Q: The target is late expression factor 11 from Alphabaculovirus, possibly just one domain: MWLFKYGSHNINVYYLNQYYFFKSDEIKLLGSKIKNLHKYRTMRTILNEHEHIDVDHVLVYLNCFTDTEDIQNFILTKVYDVILNKKTY

The starting binder is an antibody Fv: VH: QVQLQESGAELMKPGASVKLSCKTSGYIFELYPLEWLKQRPGHGLEWVGEIFAFNDNIKYNEKFKGRATFTADTSSNMAYMQLSSLTTEDSAIYYCARREFIPLEGAQYWGQGTSVTVSS VL: DIVMTQSPSSLSVSAGEKVTLSCKSSQSLYSSRYQKNLLAWYQQKPGQAPKLLIYGASYRYSGVPDRFTGSGSGTDFTLTISSVQAEDLAVYYCQNLASYPFTFGAGTKLELK

Predicted starting complex, target first:
């Protein structure tokens, strides 16, 4: 598990069986100002159906908000480097 | 496991239209861009474009100026490319491929390719 | 459109030799958003779909042998095969992923003497 901190936010990356993932329940805590309600509801349904999601799903979810651009950039620059160097299937 | 299964070979006449399909499985279809690529002998690979079904974001290579149309059916996990006004230069193998949402990683999963032959 | 230029167009080598394939882009492929060069390398064997080898200019895709190394930045990129094996005989393509359309180079054909 890797813990990243961005401001008051904790972003945990988990690793099991050569697979990197995020926990949907933890990702749901990010973002507050919904940009597109329909897209947000669709992503919430997907996150509710999948306990573990990949970084692409995290970014698609965060894109549903207007207040997450800085967190997205942090993930793309700091968190993603860890995933890229140890990515598994 | 991720799989992309393309439709069978097509024999076409100049001026006709063809619709190619790509059936996907093993992933959440709408959350990854699905790309179409063309390969003619001696001309290498050409990027035709991509569709991101989650937000209906479609990008076309200008070389296909309104002749290519991408559609998707998320209920059946199917992507389609229709190519109109066919010429012999459209004779090629066409691939569908899935890339990561983050473009850094390129296309990781490819269909087997569909041969299209356009002859008089 | 970003033009991708690959050289040489073909290369004939003996097994065990080191080879270096060149890919040059007409514009920088560096992305400040991703802090990476958005360049991929693919291997295509006869009768098969392309297979991703390298992404982000220098990251090996899962399952790709250590003998394949991507390097370079900006507009100049290389793919190095440290000791060519028979199964490496293929056409190698580079791809721009920095801006639409995601153009490819013309390919380098690697042959065994």
């Amino acid at each position: 598990m890797w813990l990243f901190k961005y401001g008051s936010h904790n972003i945990n990356v988990y690793y099991l069986n050569q697979y990197y993932f995020f926990k949907s329940d933890e990702i749901k805590l990010l973002g507050s100002k919904i940009k597109n309600l329909h897209k947000y509801r669709t992503m919430r349904t997907i996150l509710n159906e999948h306990e573990h999601i990949d970084v692409d799903h995290v970014l698609v979810y965060l894109n549903c908000f207007t207040d997450t651009e800085d967190i997205q950039n942090f993930i793309l620059t700091k968190v993603y480097d860890v995933i890229l160097n140890k990515k598994t299937y | 496991q991720v799989q992309l299964q393309e439709s069978g070979a097509e024999l076409m006449k100049p001026g006709a239209s063809v619709k190619l399909s790509c059936k996907t499985s093993g992933y959440i279809f709408e959350l990854y861009p699905l790309e179409w690529l063309k390969q003619r002998p001696g001309h290498g690979l050409e990027w035709v474009g991509e569709i991101f079904a989650f937000n209906d974001n479609i990008k076309y290579n200008e070389k296909f100026k309104g002749r290519a149309t991408f559609t998707a059916d998320t209920s059946s996990n199917m992507a389609y490319m229709q190519l109109s006004s066919l010429t012999t230069e459209d004779s090629a193998i066409y691939y569908c491929a899935r890339r990561e949402f983050i473009p850094l990683e390129g296309a990781q999963y490819w269909g087997q390719g569909t041969s299209v032959t356009v002859s008089s | 459109d970003i033009v991708m230029t690959q050289s040489p167009s073909s290369l004939s080598v003996s097994a065990g030799e080191k080879v270096t394939l060149s890919c040059k882009s007409s514009q920088s492929l560096y992305s400040s958003r991703y802090q990476k060069n958005l360049l991929a390398w693919y291997q295509q064997k006869p009768g098969q779909a392309p297979k991703l080898l390298i992404y982000g200019a220098s990251y090996r895709y899962s399952g790709v042998p250590d003998r394949f190394t991507g390097s370079g930045s900006g507009t100049d990129f290389t793919l190095t095969i440290s000791s060519v094996q028979a199964e490496d005989l293929a056409v190698y393509y580079c791809q721009n992923l920095a801006s639409y359309p995601f153009t490819f180079g013309a390919g380098t054909k690697l042959e065994l003497k």

Where do they meet?

A: On a mostly helical surface, where hydrophobic target residues such as M43, V60, L76 and L84 lie among charged ones such as K39, D54 and D56. Numbering is sequential along each chain, not a standard antibody scheme. All structures and binding effects here are computed, not measured.

Q: The first step pairs heavy-chain E100Y with light-chain K36N. E100 sits near the like charges of target D54 and D56, while K36 forms a salt bridge with target D81. What happens?

A: Computed binding goes down sharply, and the antibody has no reliable placement. Losing the bridge or adding bulk may outweigh any relief from repulsion.

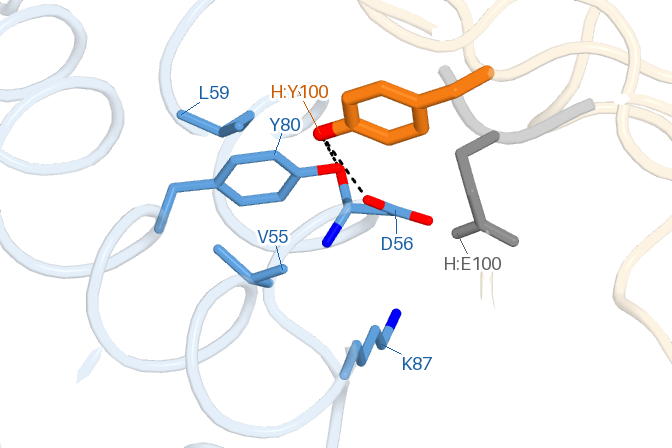
Heavy-chain E100Y near target D56, Y80 and K87, with the old side chain gray, the new one orange and target residues blue. Only one of the repeated predictions is pictured each time, with dashes for its possible hydrogen bonds; the text follows the consensus of the predictions, so the two can differ.

Q: What about heavy-chain F54M? This CDR-H2 phenylalanine rests against target K39, T42, M43 and V60.

A: It is expected to be a much weaker binder, with no settled pose. Flexible methionine probably cannot replace the flat ring.

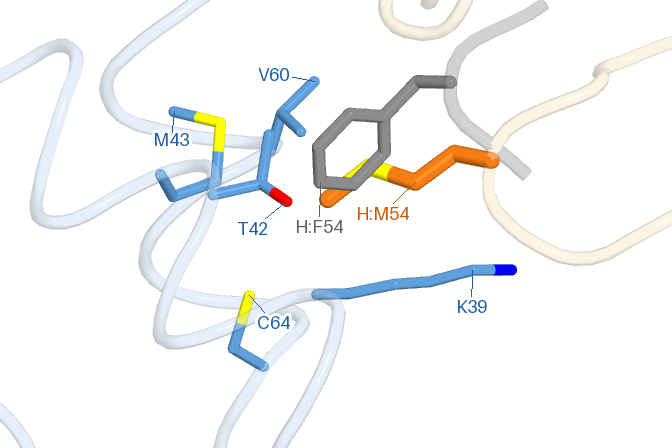
Heavy-chain F54M with target K39, T42, M43, V60 and C64.

Q: And heavy-chain F54S with F101G? In CDR-H3, F101 contacts target D56, L59 and V60, and its backbone hydrogen-bonds to D56.

A: Computed binding goes down steeply, leaving the pose uncertain. Removing both rings likely strips away too much hydrophobic surface.

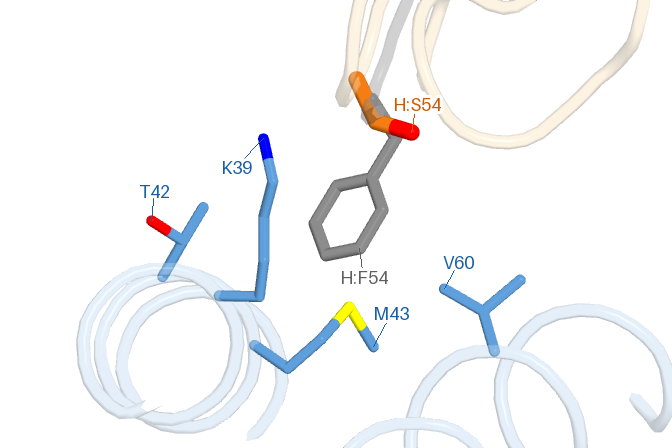
Heavy-chain F54S, overlaid on the earlier pose, with target K39, T42, M43 and V60.

Q: Suppose that same heavy-chain position takes F101Y alone?

A: Computed binding goes up substantially, making this the current lead. Tyrosine keeps the same contacts, and light-chain Y59 gains one with target T88. The hydroxyl shows no new hydrogen bond, so the contacts leave the size of the gain unexplained.

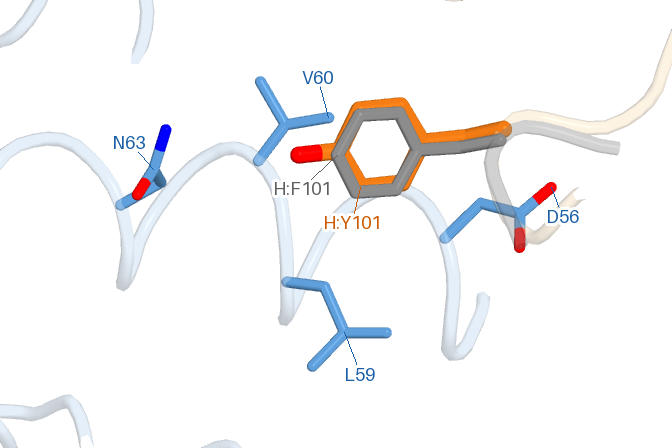
Heavy-chain F101Y with target D56, L59, V60 and N63.

Q: Next is heavy-chain I102T. The isoleucine nestles among target V55, L59, L76 and Y80.

A: This is expected to be a weaker binder than the current lead. Threonine hydrogen-bonds to Y80 but gives up the hydrophobic contacts, apparently a poor trade in this setting.

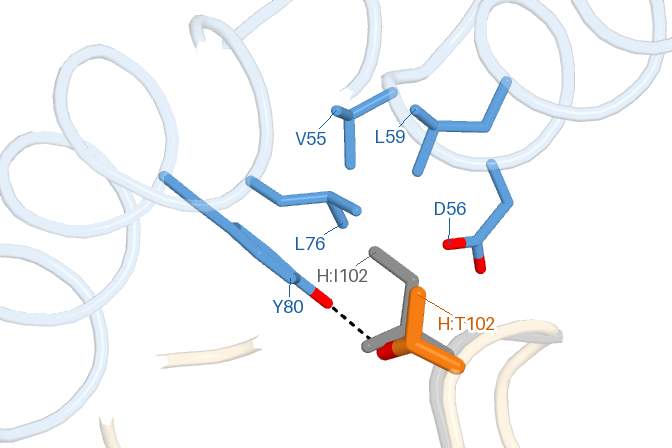
Heavy-chain I102T with target V55, D56, L59, L76 and Y80.

Q: How does light-chain Y59F fare? This CDR-L2 tyrosine touches target L84 and T88.

A: Computed binding stays about level, and the current lead stands. Phenylalanine keeps L84 and loses T88, suggesting the hydroxyl matters little.

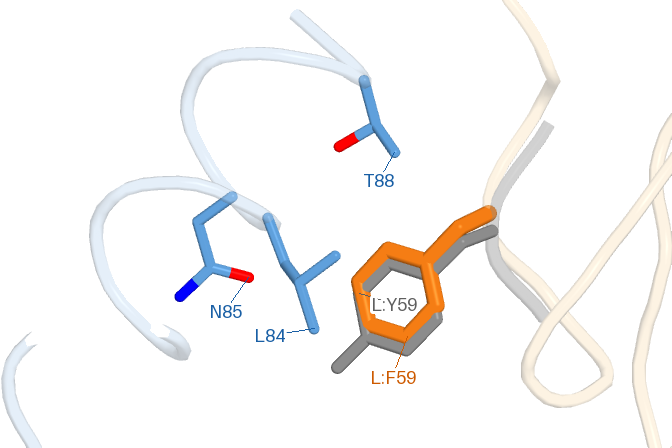
Light-chain Y59F with target L84, N85 and T88.

Q: Now heavy-chain F54Y and Y101H come with light-chain Y59Q. F54 covers the target patch around M43, including C64, Y101 lies against L59 and V60, and Y59 against L84.

A: Computed binding goes down a long way, and no dependable pose emerges. Each mutation adds polarity against hydrophobic surface, a plausible cause, though none can be singled out.

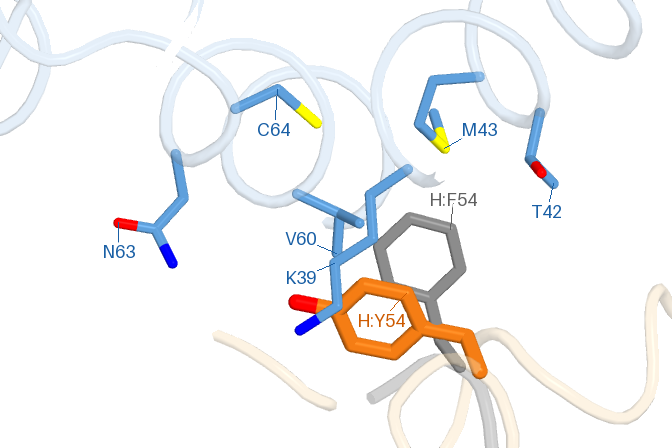
Heavy-chain F54Y, overlaid on the earlier pose, with target K39, M43, V60 and C64.

Q: What does heavy-chain N55Q do? The asparagine only grazes target K39.

A: Computed binding is essentially unchanged, so the mutation is not kept. Glutamine brushes K39 and N63, seemingly too lightly to add anything.

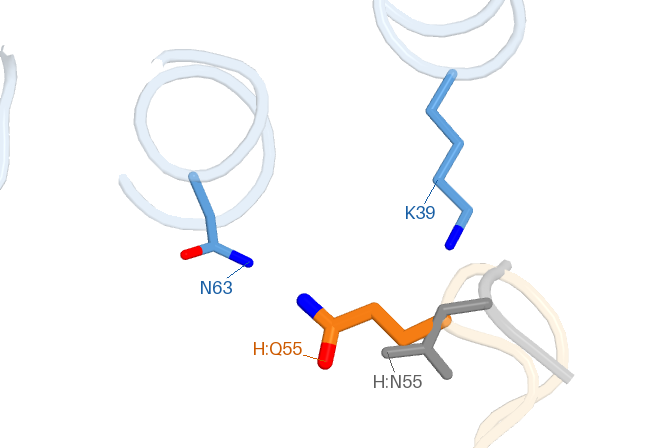
Heavy-chain N55Q with target K39 and N63.

Q: This step combines heavy-chain L34M, I102T and E105W. L34 has no steady target contact, and I102 has its hydrophobic patch. E105 hydrogen-bonds to target Y80 and forms a salt bridge with K87, but lies near acidic D56.

A: The result is expected to be a much stronger binder and becomes the current lead. T102 and W105 each hydrogen-bond to target D56 and Y80, and W105 lies against Y80 and L84. M34 stays out of contact. Replacing an acid near D56 with a large hydrogen-bond donor plausibly helps. Since I102T alone lowers computed binding, its companions seem to matter, but their shares are unknown.

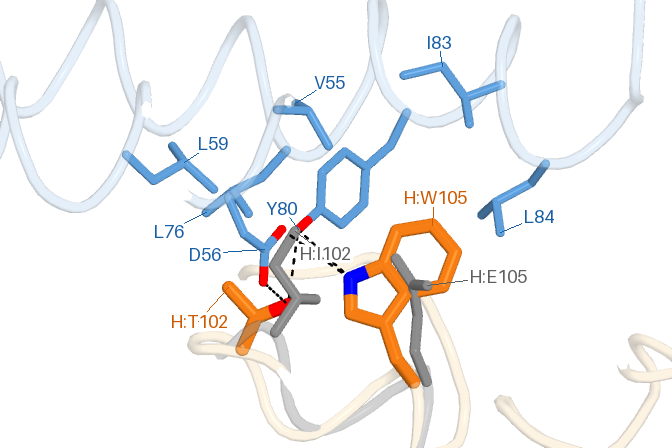
Heavy-chain I102T and E105W with target D56, L59, Y80 and L84.

Q: And heavy-chain L104S with W105F? Both existing side chains contact target Y80 and L84.

A: Computed binding goes down markedly, with no clear docking position. Serine offers little hydrophobic surface and phenylalanine lacks tryptophan's NH donor, so either could be responsible.

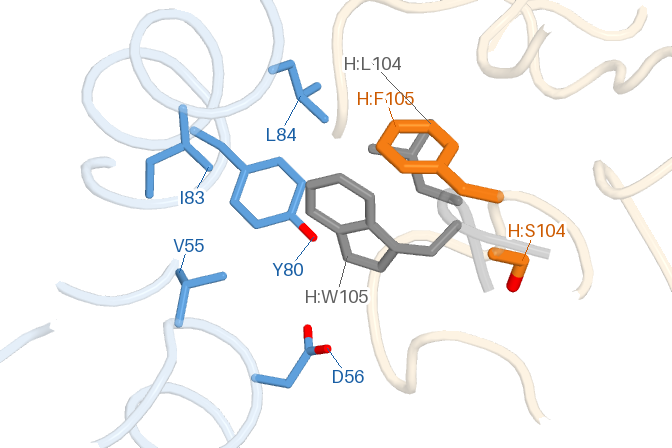
Heavy-chain W105F and L104S with target D56, Y80, I83 and L84.

Q: What about heavy-chain N55Q in the current lead, where N55 rests against target K39?

A: Here it is expected to be a weaker binder. Glutamine again just skims K39 and N63. Despite some new contacts elsewhere, heavy-chain I28 loses target H50 and E30 loses I46, hinting at a shift in fit.

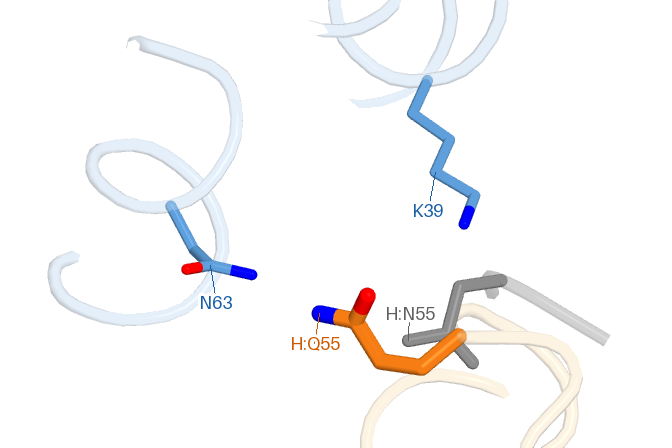
Heavy-chain N55Q with target K39 and N63.

Q: Then come light-chain K36L and R60D. K36 now makes only faint contact with target L84, as R60 does with K86.

A: Computed binding goes down heavily, and the placement becomes unreliable. Such light contacts do not explain it, though losing positive charge near an acidic residue like target D81 might contribute.

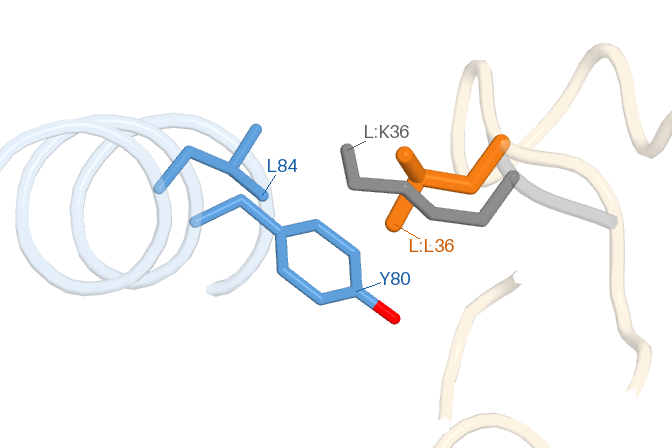
Light-chain K36L with target Y80 and L84.

Q: What of heavy-chain F52V and L104G with light-chain R33K? F52 grazes target V60, and L104 contacts Y80 and L84. R33, in CDR-L1, forms a salt bridge with E69, hydrogen-bonds to Q72 and N73, and touches L76.

A: A much weaker binder is expected, without a trustworthy pose. The heavy chain loses hydrophobic bulk, and lysine may not sustain arginine's network. The effects cannot be separated.

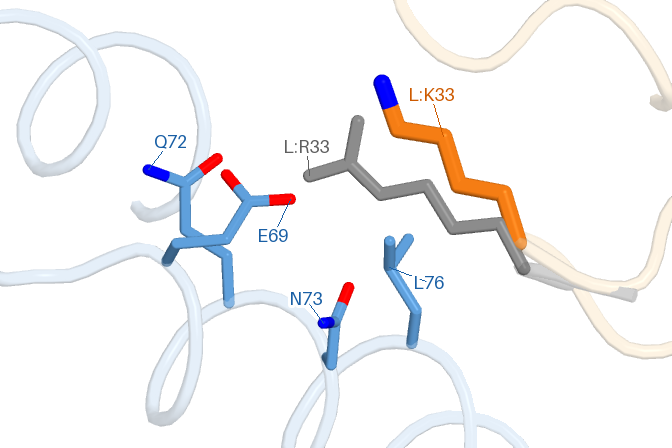
Light-chain R33K, overlaid on the earlier pose, with target E69, Q72, N73 and L76.

Q: Next, heavy-chain P33V joins light-chain K36R. P33 has no lasting target contact, and K36 just reaches target L84.

A: Computed binding goes up, and both mutations enter the current lead. R36 hydrogen-bonds to the backbone of target L76 and T77 and lies against L84, while light-chain Y34 gains contact with Y80. Arginine's reach and extra donors offer a likely reason, although V33, still out of contact, could help indirectly.

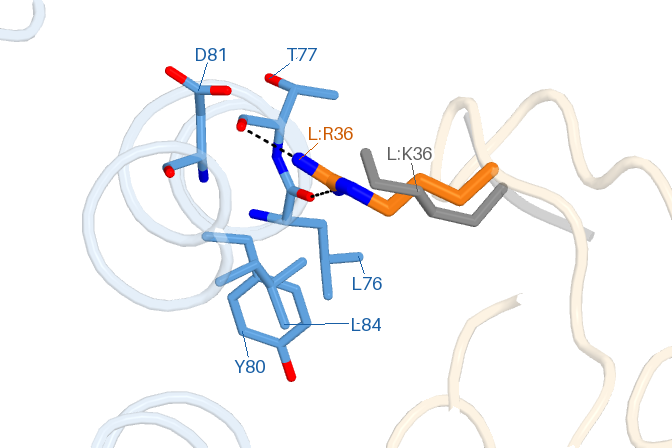
Light-chain K36R with target L76, T77, Y80, D81 and L84.

Q: How about heavy-chain Y32Q with light-chain R36M? Y32 hydrogen-bonds to target D54 and H57, and R36 to the backbone of L76 and T77.

A: Computed binding goes down considerably. Q32 keeps only the H57 bond, M36 keeps only its L84 contact, and heavy-chain W105 loses its bond to target Y80. The combined loss of hydrogen bonds probably accounts for it.

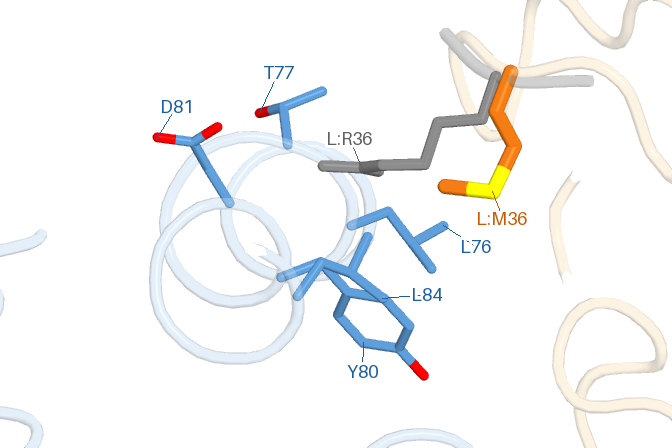
Light-chain R36M with target L76, T77, Y80, D81 and L84.

Q: And light-chain R33K, R36G and Y59G together? R33 engages target E69, Q72 and L76, R36 holds the target backbone, and Y59 touches L84.

A: This is expected to be a far weaker binder, its pose unresolved. The glycines remove whole side chains, likely loosening the light chain's hold, so the effect of R33K itself remains unknown.

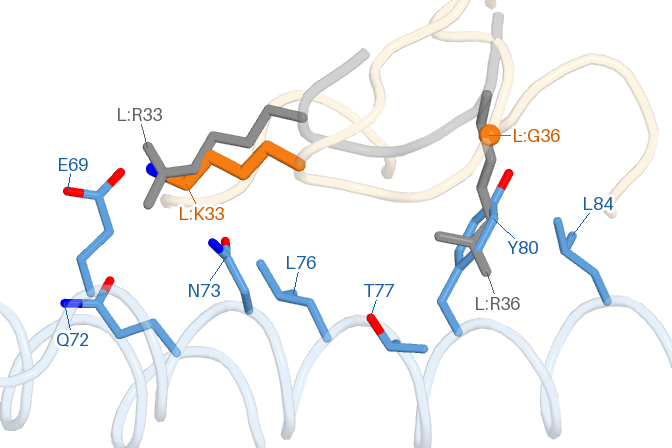
Light-chain R33K and R36G with target E69, Q72, L76, T77 and L84.

Q: What happens with heavy-chain N55K, where the asparagine leans on target K39?

A: Computed binding goes down sharply. Lysine leaves K39 and hydrogen-bonds to N63, while heavy-chain W105 and light-chain Y34 each lose a contact. Repulsion from K39 may add to a poor fit for longer side chains.

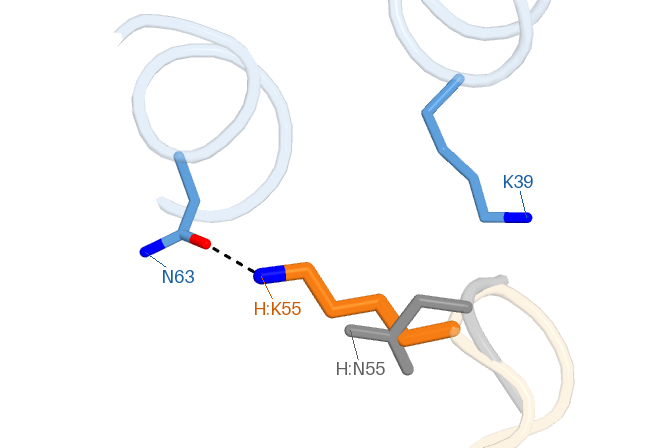
Heavy-chain N55K with target K39 and N63.

Q: Which design comes out best?

A: The one carrying heavy-chain P33V, L34M, F101Y, I102T and E105W with light-chain K36R: VH: QVQLQESGAELMKPGASVKLSCKTSGYIFELYVMEWLKQRPGHGLEWVGEIFAFNDNIKYNEKFKGRATFTADTSSNMAYMQLSSLTTEDSAIYYCARREYTPLWGAQYWGQGTSVTVSS VL: DIVMTQSPSSLSVSAGEKVTLSCKSSQSLYSSRYQRNLLAWYQQKPGQAPKLLIYGASYRYSGVPDRFTGSGSGTDFTLTISSVQAEDLAVYYCQNLASYPFTFGAGTKLELK

It is expected to be a much stronger binder than the start, with a confidently predicted interface.

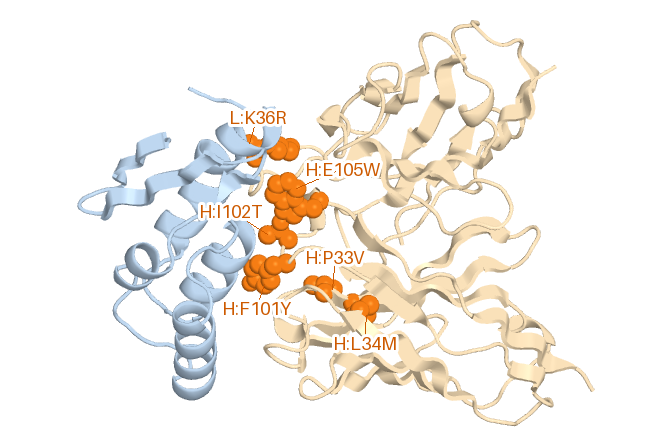
The final complex, with the target pale blue, the binder pale orange and side chains that differ from the start as orange spheres.

Q: So what does this target want?

A: The predictions favor hydrophobic cover combined with well-placed hydrogen-bond donors. On the heavy chain, that means phenylalanine at 54 against target M43 and V60, tyrosine at 101 over L59 and V60, and Y32 bonding to D54 and H57. T102 and W105 together engage target D56 and Y80, with L104 alongside on Y80 and L84.

On the light chain, they favor arginine at 33 for target E69 and Q72, arginine at 36 for the L76 and T77 backbone, and an aromatic ring at 59 against L84. Several of these preferences rest only on combined mutations.

They argue against shrinking the hydrophobic anchors, introducing heavy-chain T102 alone, removing the positive charge at light-chain 36, or lengthening heavy-chain N55, especially to lysine beside target K39.